# Side-chain replacements in a nanobody against IscA

The target was IscA from Lentzea, an iron-binding protein involved in Fe-S cluster assembly. The sequence used may represent a single domain.

Target sequence: MLDVSQRASQAINTIASAACRSEQGGLRISLTRKPAEGAGFALVVADEPVDGDQVVAGTAGSRVFLDHVAARCLSEQVLDVQGDDRGKFHFAVHRKS

Starting nanobody (VHH): QVQLQESGGGLEQPGGSLRLSCATSGVTSSLKIIGWYRQAPGKQRELVATFTSGGRTKYADFVEGRFTISRDNAKNTVYLQMNGLRPEDTAVYYCHALLFNGASWEIEHYWGQGTQVTVSS

The predicted pose of the binder on its target:
């Protein structure tokens, strides 16, 4: 099961609390493709999970929804936030220790 | 290039009113959360109010119905109407934008230079 770091949980809560219509909202991870690149995952703000999603809880009530491909591919990963101190950050995944 | 410019701060008496403005430029169609934070001397910066692209608003508990966030899309400007001002509202008020791109997984934070609000005791 994907782990969600404290930094990622805080970012998700900030984004979801401002963008979602529901207190049950969160960040959805699902398979996507770019025309010139290989397959990847997109992050989308969602008010609720789609039927069949895995629901993962972070800290402070943060929620992540994974489609079945993301749930399998990211099961041994940690969702984190990385970046520089110029105000640019990004979500990232890394292996569990 | 995203730029945020605050105006409308000043000196006011308790119970008075001020309207802060945040002019925004360089913001496109990505998810954006625009709002106001404040920082009093010796304190951490704290959320006051936010306005999403979906039209929702959120306020800190200490606002207690006294402040109202709004926007004028034609002018790309977000406002904070501050009524019932109290000495404890004295702080530098900052406009803040959070931009999130789910395709690139990027989060960007932008801050204005701040505008001083002083409420005399």
């Amino acid at each position: 099961m994907l782990d969600v770091s404290q930094r990622a949980s805080q970012a998700i809560n900030t984004i979801a609390s401002a963008a979602c219509r529901s207190e049950q909202g969160g960040l959805r991870i699902s398979l996507t493709r770019k025309p010139a690149e290989g397959a990847g995952f997109a992050l989308v703000v969602a008010d609720e999970p789609v039927d069949g999603d895995q629901v993962v809880a972070g800290t402070a009530g943060s929620r992540v929804f994974l489609d079945h491909v993301a749930a399998r591919c990211l099961s041994e990963q940690v969702l984190d936030v990385q970046g520089d101190d110029r105000g640019k950050f990004h979500f990232a995944v890394h292996r569990k220790s | 290039q995203v730029q945020l410019q605050e105006s409308g701060g000043g000196l006011e008496q308790p119970g008075g009113s001020l309207r802060l403005s945040c002019a925004t430029s360089g913001v496109t169609s990505s998810l954006k959360i625009i709002g106001w934070y404040r920082q009093a001397p010796g304190k951490q910066r704290e959320l006051v109010a936010t306005f999403t692209s979906g039209g929702r608003t959120k306020y800190a508990d200490f606002v207690e119905g006294r402040f109202t966030i709004s926007r004028d899309n034609a002018k790309n400007t977000v406002y904070l109407q501050m009524n019932g001002l109290r000495p404890e509202d004295t702080a530098v008020y900052y406009c803040h934008a959070l931009l999130f791109n789910g395709a690139s997984w990027e989060i960007e934070h932008y801050w204005g230079q701040g505008t001083q609000v002083t409420v005399s005791s």

All structures and outcomes here are computed predictions, and none was measured in an assay. Residues are numbered sequentially along each chain, without an antibody numbering scheme.

In the starting model, the binder's CDR3 ran along the target's strands. Binder residues G102, W105, I107 and H109 made backbone-to-backbone hydrogen bonds with target L43, F91, F89 and G87, respectively, while the side chains of F100, W105 and I107 covered a hydrophobic surface. Around the target's helix, binder I33 met I15 and A18, T52 met A19, K58 met S17, and L98 met I15. Binder R56 lay against the similarly charged target R21.

Each round made one replacement in the current lead, meaning the best design so far, which was initially the starting nanobody.

## Round 1: W105F

W105F, in CDR3, gave a poorer predicted binder than the starting design. The tryptophan had lain against target F41, L43, F91, A92 and V93, with a hydrogen bond to the F41 backbone. Phenylalanine is also aromatic, but it is smaller and lacks the ring NH that can donate such a bond. The variant had no reliable docked position, so the effects of size and hydrogen bonding could not be separated.

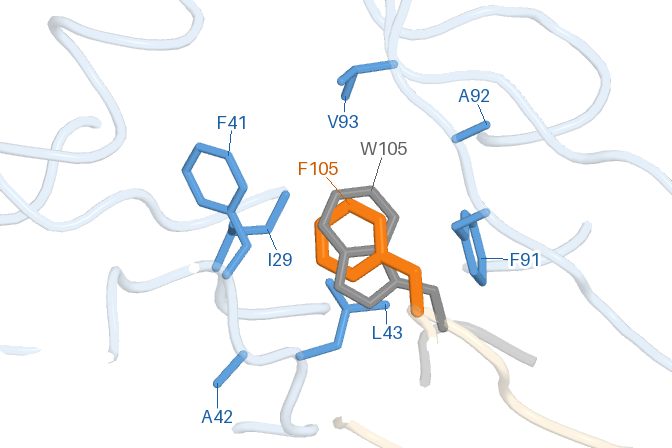
W105F beside target F41, L43, F91 and V93, with the old side chain in gray, the new one in orange and target residues in blue. Throughout, dashed lines are the polar contacts of just the one model drawn; some don't hold up in repeat predictions, and the text doesn't count them.

## Round 2: G102Y

Computed binding went down with G102Y in CDR3. The glycine's contact had been its backbone hydrogen bond with target L43, and the tyrosine variant could not be placed with confidence. Glycine needs little room and can adopt backbone angles unfavorable to other residues, and either property may have mattered here.

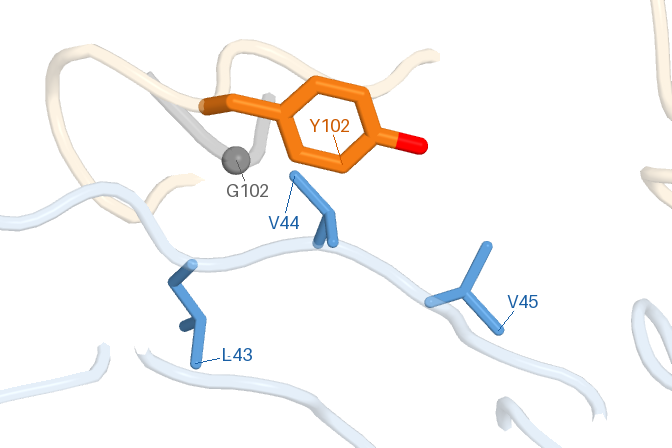
G102Y with target L43, V44 and V45.

## Round 3: F100W

The CDR3 replacement F100W scored below the current lead. F100 had nestled among target I15, L27, L43, V45 and F91, where the helix meets the strands. With tryptophan, the binding geometry became uncertain. The larger ring system may have been too bulky for this hydrophobic space.

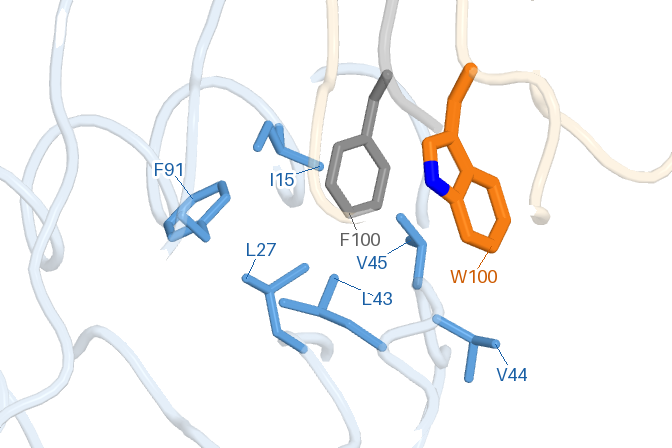
F100W among target I15, L27, L43, V45 and F91.

## Round 4: G102K

G102K was inferior by the score. It put a long, positively charged side chain where the binder's backbone had paired with target L43, and no dependable complex emerged. Since tyrosine had fared similarly, the loss of glycine seemed a likelier cause than the charge.

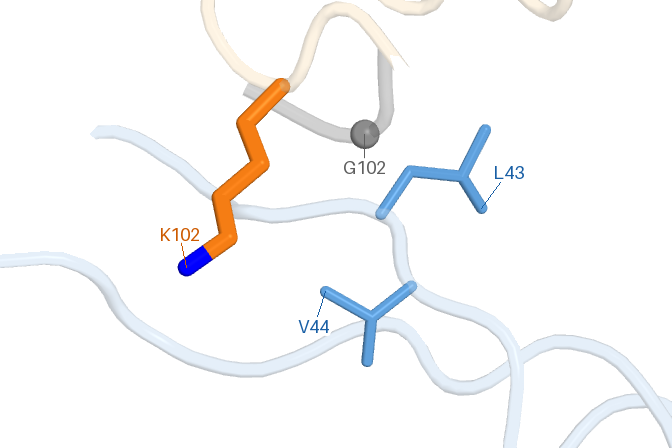
G102K next to target L43 and V44.

## Round 5: L98V

With L98V in CDR3, computed binding fell. The leucine had touched I15 on the target's helix, whereas the variant's placement was unresolved. Valine remains hydrophobic but is shorter and branches closer to the backbone, so it may have lacked the necessary reach.

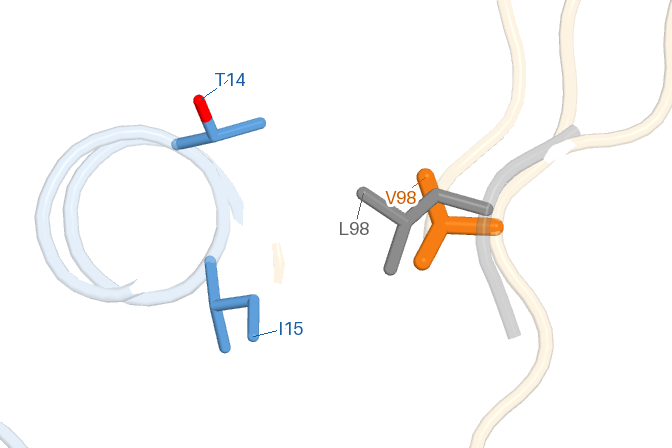
L98V near target T14 and I15, with the variant superimposed on the earlier design's pose.

## Round 6: K58R

K58R, in CDR2, scored about level with the current lead and was not kept. Lysine had rested against target S17. Arginine preserved that contact and the positive charge, and added a hydrogen bond to the S17 backbone. The extra bond brought no clear predicted benefit, perhaps because water competes well for such partners.

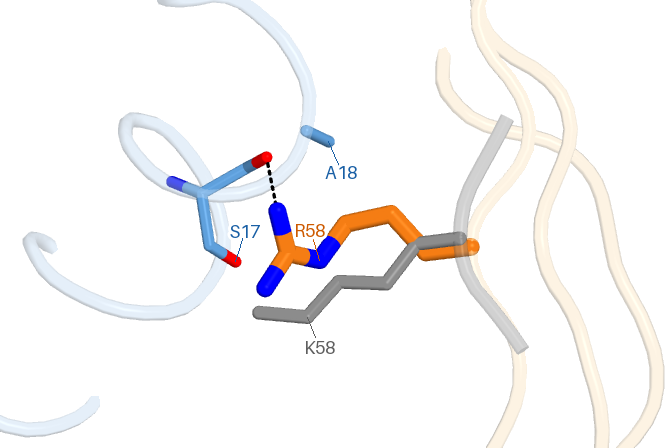
K58R alongside target S17 and A18.

## Round 7: L98S

L98S made the nanobody a poorer predicted binder. A small hydroxyl-bearing side chain took the place of the leucine that had met target I15, and the model settled on no trustworthy arrangement. Together with the valine result, this suggested that the position needed hydrophobic length.

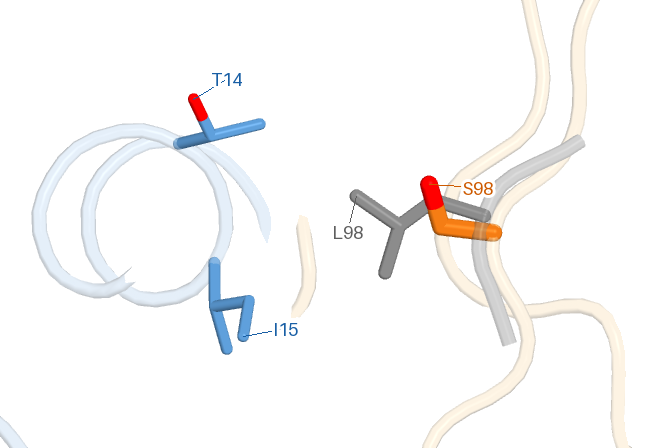
L98S near target T14 and I15, with the variant overlaid on the earlier design's pose.

## Round 8: G102L

G102L also scored below the current lead. Leucine might seem a natural neighbor for target L43, with which the glycine backbone had bonded, but the variant could not be docked convincingly. Aromatic, basic and aliphatic side chains had now all lowered the score here, pointing to a constraint of space or backbone shape.

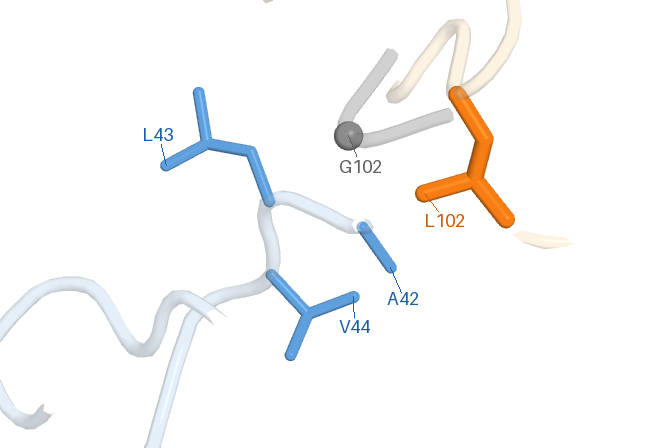
G102L beside target A42, L43 and V44.

## Round 9: I107R

Computed binding dropped with I107R in CDR3. The isoleucine had paired its backbone with target F89 and laid its side chain against F89 and F91. No credible complex was predicted with arginine. Burying a charge on this nonpolar surface would probably be costly, and arginine also lacks the branching that suits isoleucine to a strand.

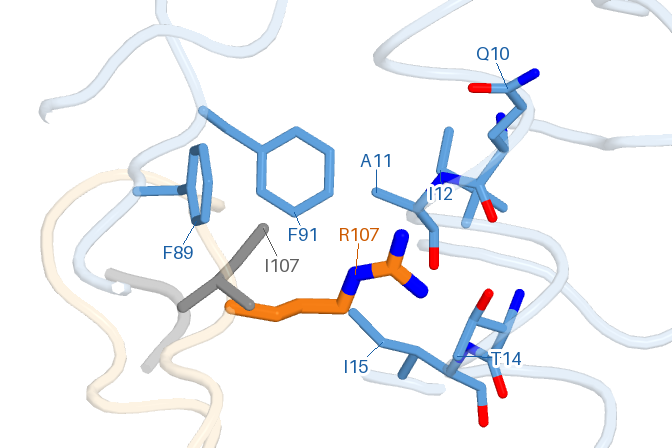
I107R near target I15, F89 and F91, with the variant superimposed on the earlier design's pose.

## Round 10: W105Q

The W105Q variant was inferior by the score. Glutamine could in principle donate a hydrogen bond to the target F41 backbone, as tryptophan had, but it offers no broad ring to cover L43, F91 and V93. Its placement was unreliable, suggesting that a donor alone was insufficient. After this round the starting design was still the current lead.

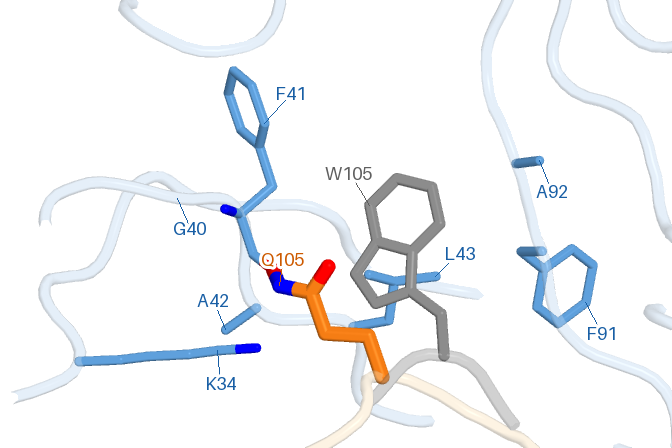
W105Q with target F41, L43, F91 and A92.

## Round 11: S53I

S53I, in CDR2, gave a far better predicted binder and became the current lead. The serine had made no consistent contact with the target. Isoleucine lay against target V45, A46 and D47, and its backbone formed a hydrogen bond with A19.

The binder also shifted on the target. Its T52 gained contact with C20, and W105 reached I29 and L79, while I33 left I15 and A18 and K58 no longer rested on S17. The new hydrophobic side chain plausibly anchored CDR2 between the helix end and the neighboring strand, although the improvement may have owed as much to the whole rearrangement.

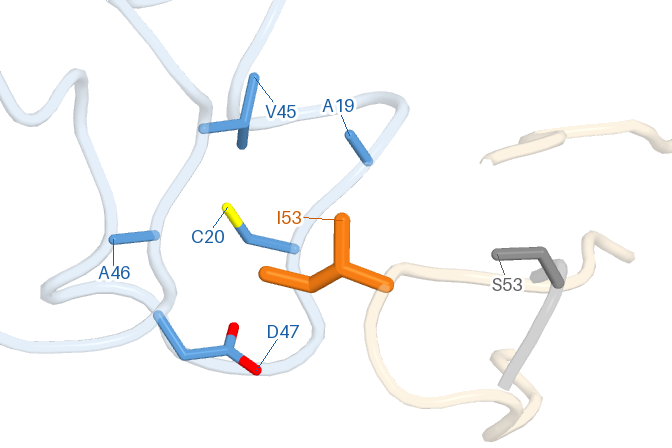
S53I with target A19, C20, V45, A46 and D47, with the old binder superimposed on the new pose.

## Round 12: T57I

T57I, in CDR2, left computed binding essentially unchanged and was not carried forward. Both residues hydrogen-bonded to target R21 through their backbone, which may explain the indifference to the side chain. Elsewhere, binder L98, F100 and E106 gained contacts with target I15, V44 and K88, respectively, while I53 lost V45 and A46.

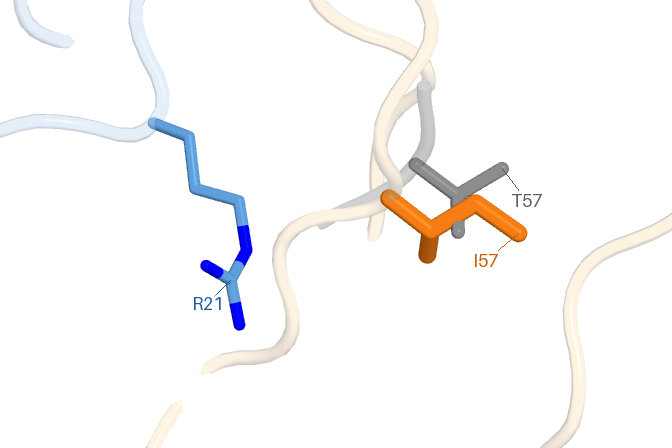
T57I next to target R21.

## Round 13: F100L

F100L scored above the current lead and replaced it, giving S53I+F100L. In the shifted pose, F100 had touched only target V45. Leucine met V44 instead, while binder L98 regained target I15 and K58 came against R21. A smaller hydrophobic side chain may have let the neighboring residues settle closer. That reading fitted the earlier F100W result, although tryptophan had been tried before the shift.

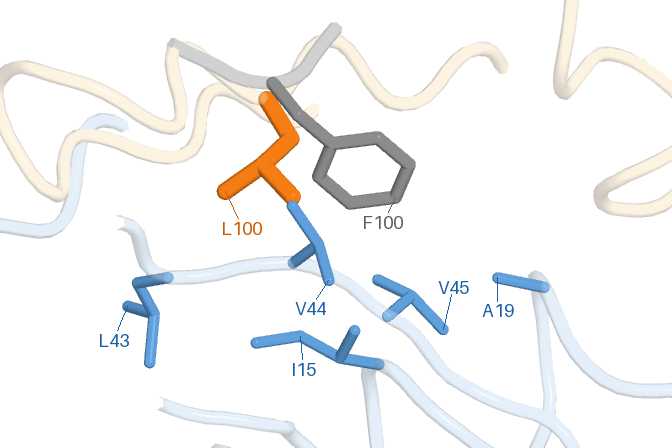
F100L among target I15, A19, L43, V44 and V45.

## Round 14: G102D

G102D was a poorer predicted binder than the current lead. Aspartate kept the backbone hydrogen bond with target L43 and added contact with V44, and binder I107 gained contact with target F89. These contacts did not explain the decline. Backbone strain, or the cost of moving a carboxylate out of water, remained possible causes.

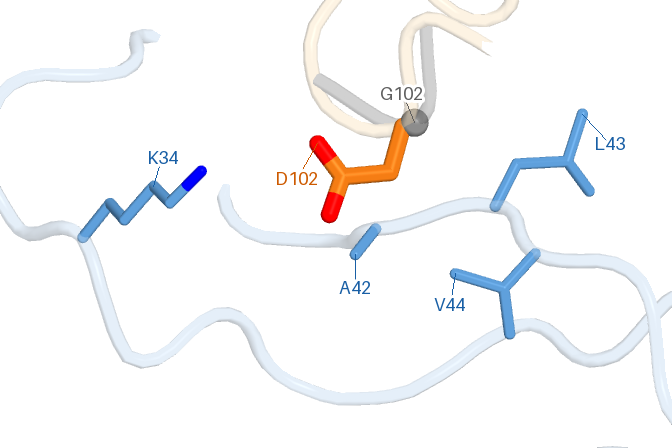
G102D with target K34, A42, L43 and V44.

## Round 15: G102R

Computed binding went down sharply with G102R. The backbone bond to target L43 disappeared, and arginine found no lasting partner. The binder also lost the T57 hydrogen bond to R21, the L100 contact with V44 and the salt bridge from E108 to target K88.

In exchange, binder T50 bonded to the target A18 backbone, L100 touched V45 and W105 touched G38, but these did not compensate. Every side chain tried at position 102 had scored below glycine, consistent with a loop that needed its compactness or flexibility.

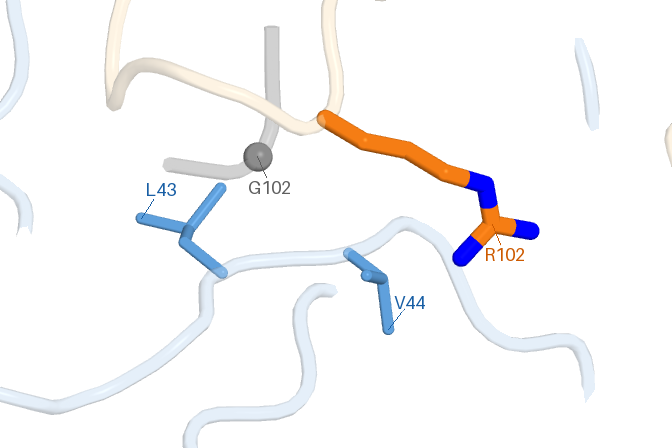
G102R beside target L43 and V44.

## Round 16: W105F

W105F, now made in S53I+F100L, was far inferior by the score. In this lead the tryptophan touched target I29, F41, L43, L79, F91, A92 and V93, and still bonded to the backbones of F41 and F91. Phenylalanine again left the complex without a well-defined geometry. The added CDR2 contacts evidently could not make up for losing the indole.

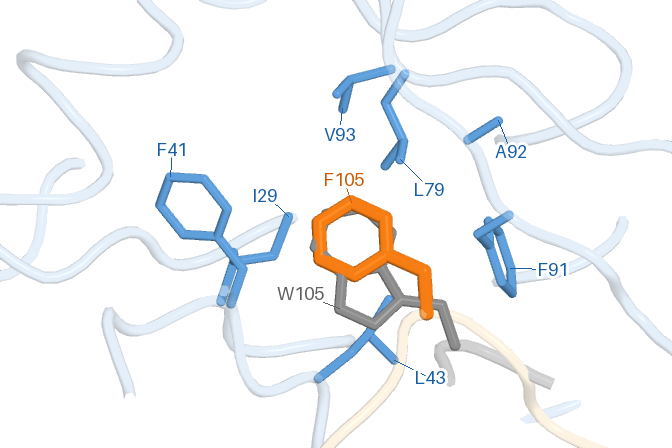
W105F among target I29, F41, L43, L79, F91 and V93.

## Round 17: I33A

With I33A in CDR1, computed binding went up, and S53I+F100L+I33A became the current lead. Isoleucine had touched only target A19, whereas the smaller alanine touched both A18 and A19. Binder K32 gained contact with target V45 and T50 formed a hydrogen bond to the A18 backbone, although L100 lost V44. Removing bulk probably allowed the helix end to sit closer to the nanobody.

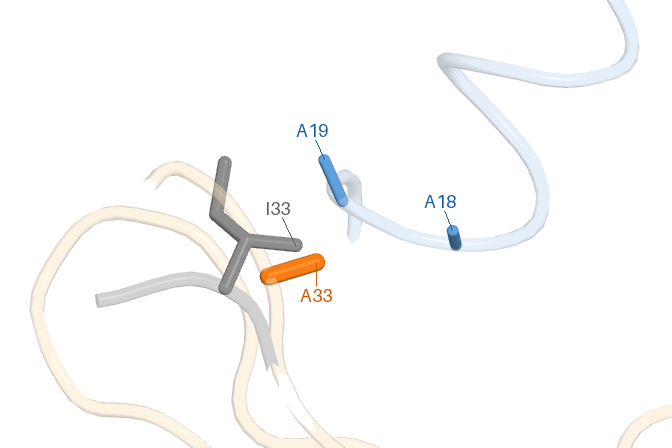
I33A against target A18 and A19.

## Round 18: L98T

L98T scored far below the current lead. Leucine had reached target I15, but threonine touched A19 instead. Binder K32 lost target V45, A33 lost A18 and I53 lost A46, against a regained L100 contact with V44 and a new hydrogen bond from E106 to target H90. Valine, serine and threonine are all shorter than leucine, so its reach toward I15 may have helped hold the surrounding interface in place.

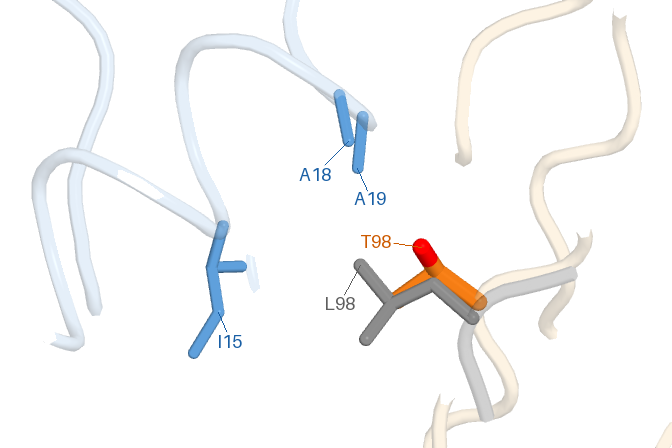
L98T with target I15, A18 and A19.

## Round 19: K32V

K32V, in CDR1, was neither a better nor a poorer predicted binder to any clear degree, and lysine was retained. Valine kept the contact with target V45 and added A19, while binder L100 regained V44. The hydrocarbon part of lysine may already have supplied what this position needed.

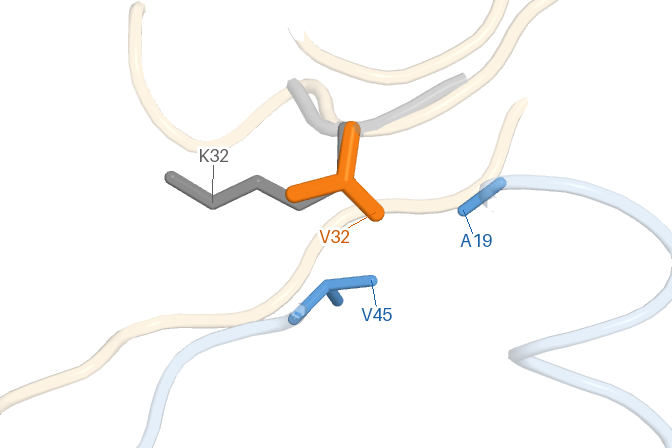
K32V beside target A19 and V45.

## The final design

The best design overall was I33A+S53I+F100L. It was a far better predicted binder than the starting nanobody, and its interface was modelled with confidence.

Final sequence: QVQLQESGGGLEQPGGSLRLSCATSGVTSSLKAIGWYRQAPGKQRELVATFTIGGRTKYADFVEGRFTISRDNAKNTVYLQMNGLRPEDTAVYYCHALLLNGASWEIEHYWGQGTQVTVSS

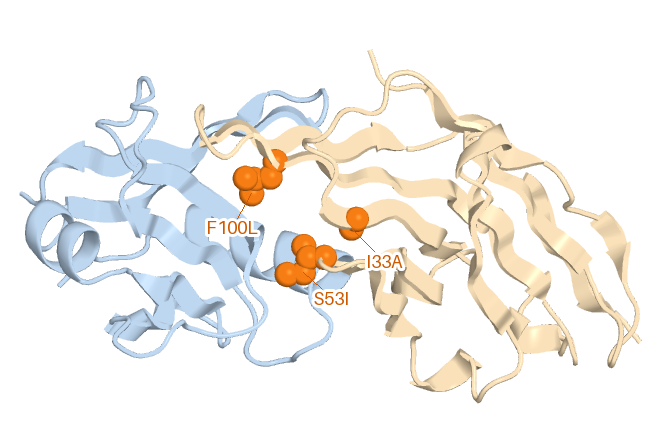
The whole final complex, with the target in pale blue, the binder in pale orange and the side chains that differ from the start as orange spheres.

## What this target wants from a binder

The predictions favor a CDR3 that pairs its backbone with the target's strands, from binder positions 102, 105, 107 and 109 to target L43, F91, F89 and G87. Position 105 was best served by tryptophan, which combined broad hydrophobic coverage with a hydrogen bond to the target F41 backbone. Glycine was preferred at 102, isoleucine over arginine at 107, and leucine at 98, where it reached target I15.

Around the helix end, the models favor close-fitting nonpolar side chains. Isoleucine at binder position 53, against target A19, V45, A46 and D47, brought the largest predicted gain. In the resulting pose, alanine at 33 and leucine at 100 scored above their bulkier predecessors.

The predictions argue against adding a side chain at 102, shortening 98, enlarging 100, replacing the indole at 105 or putting a positive charge at 107. The replacements tried at 32, 57 and 58 made little difference, and an extra contact or hydrogen bond did not by itself raise computed binding.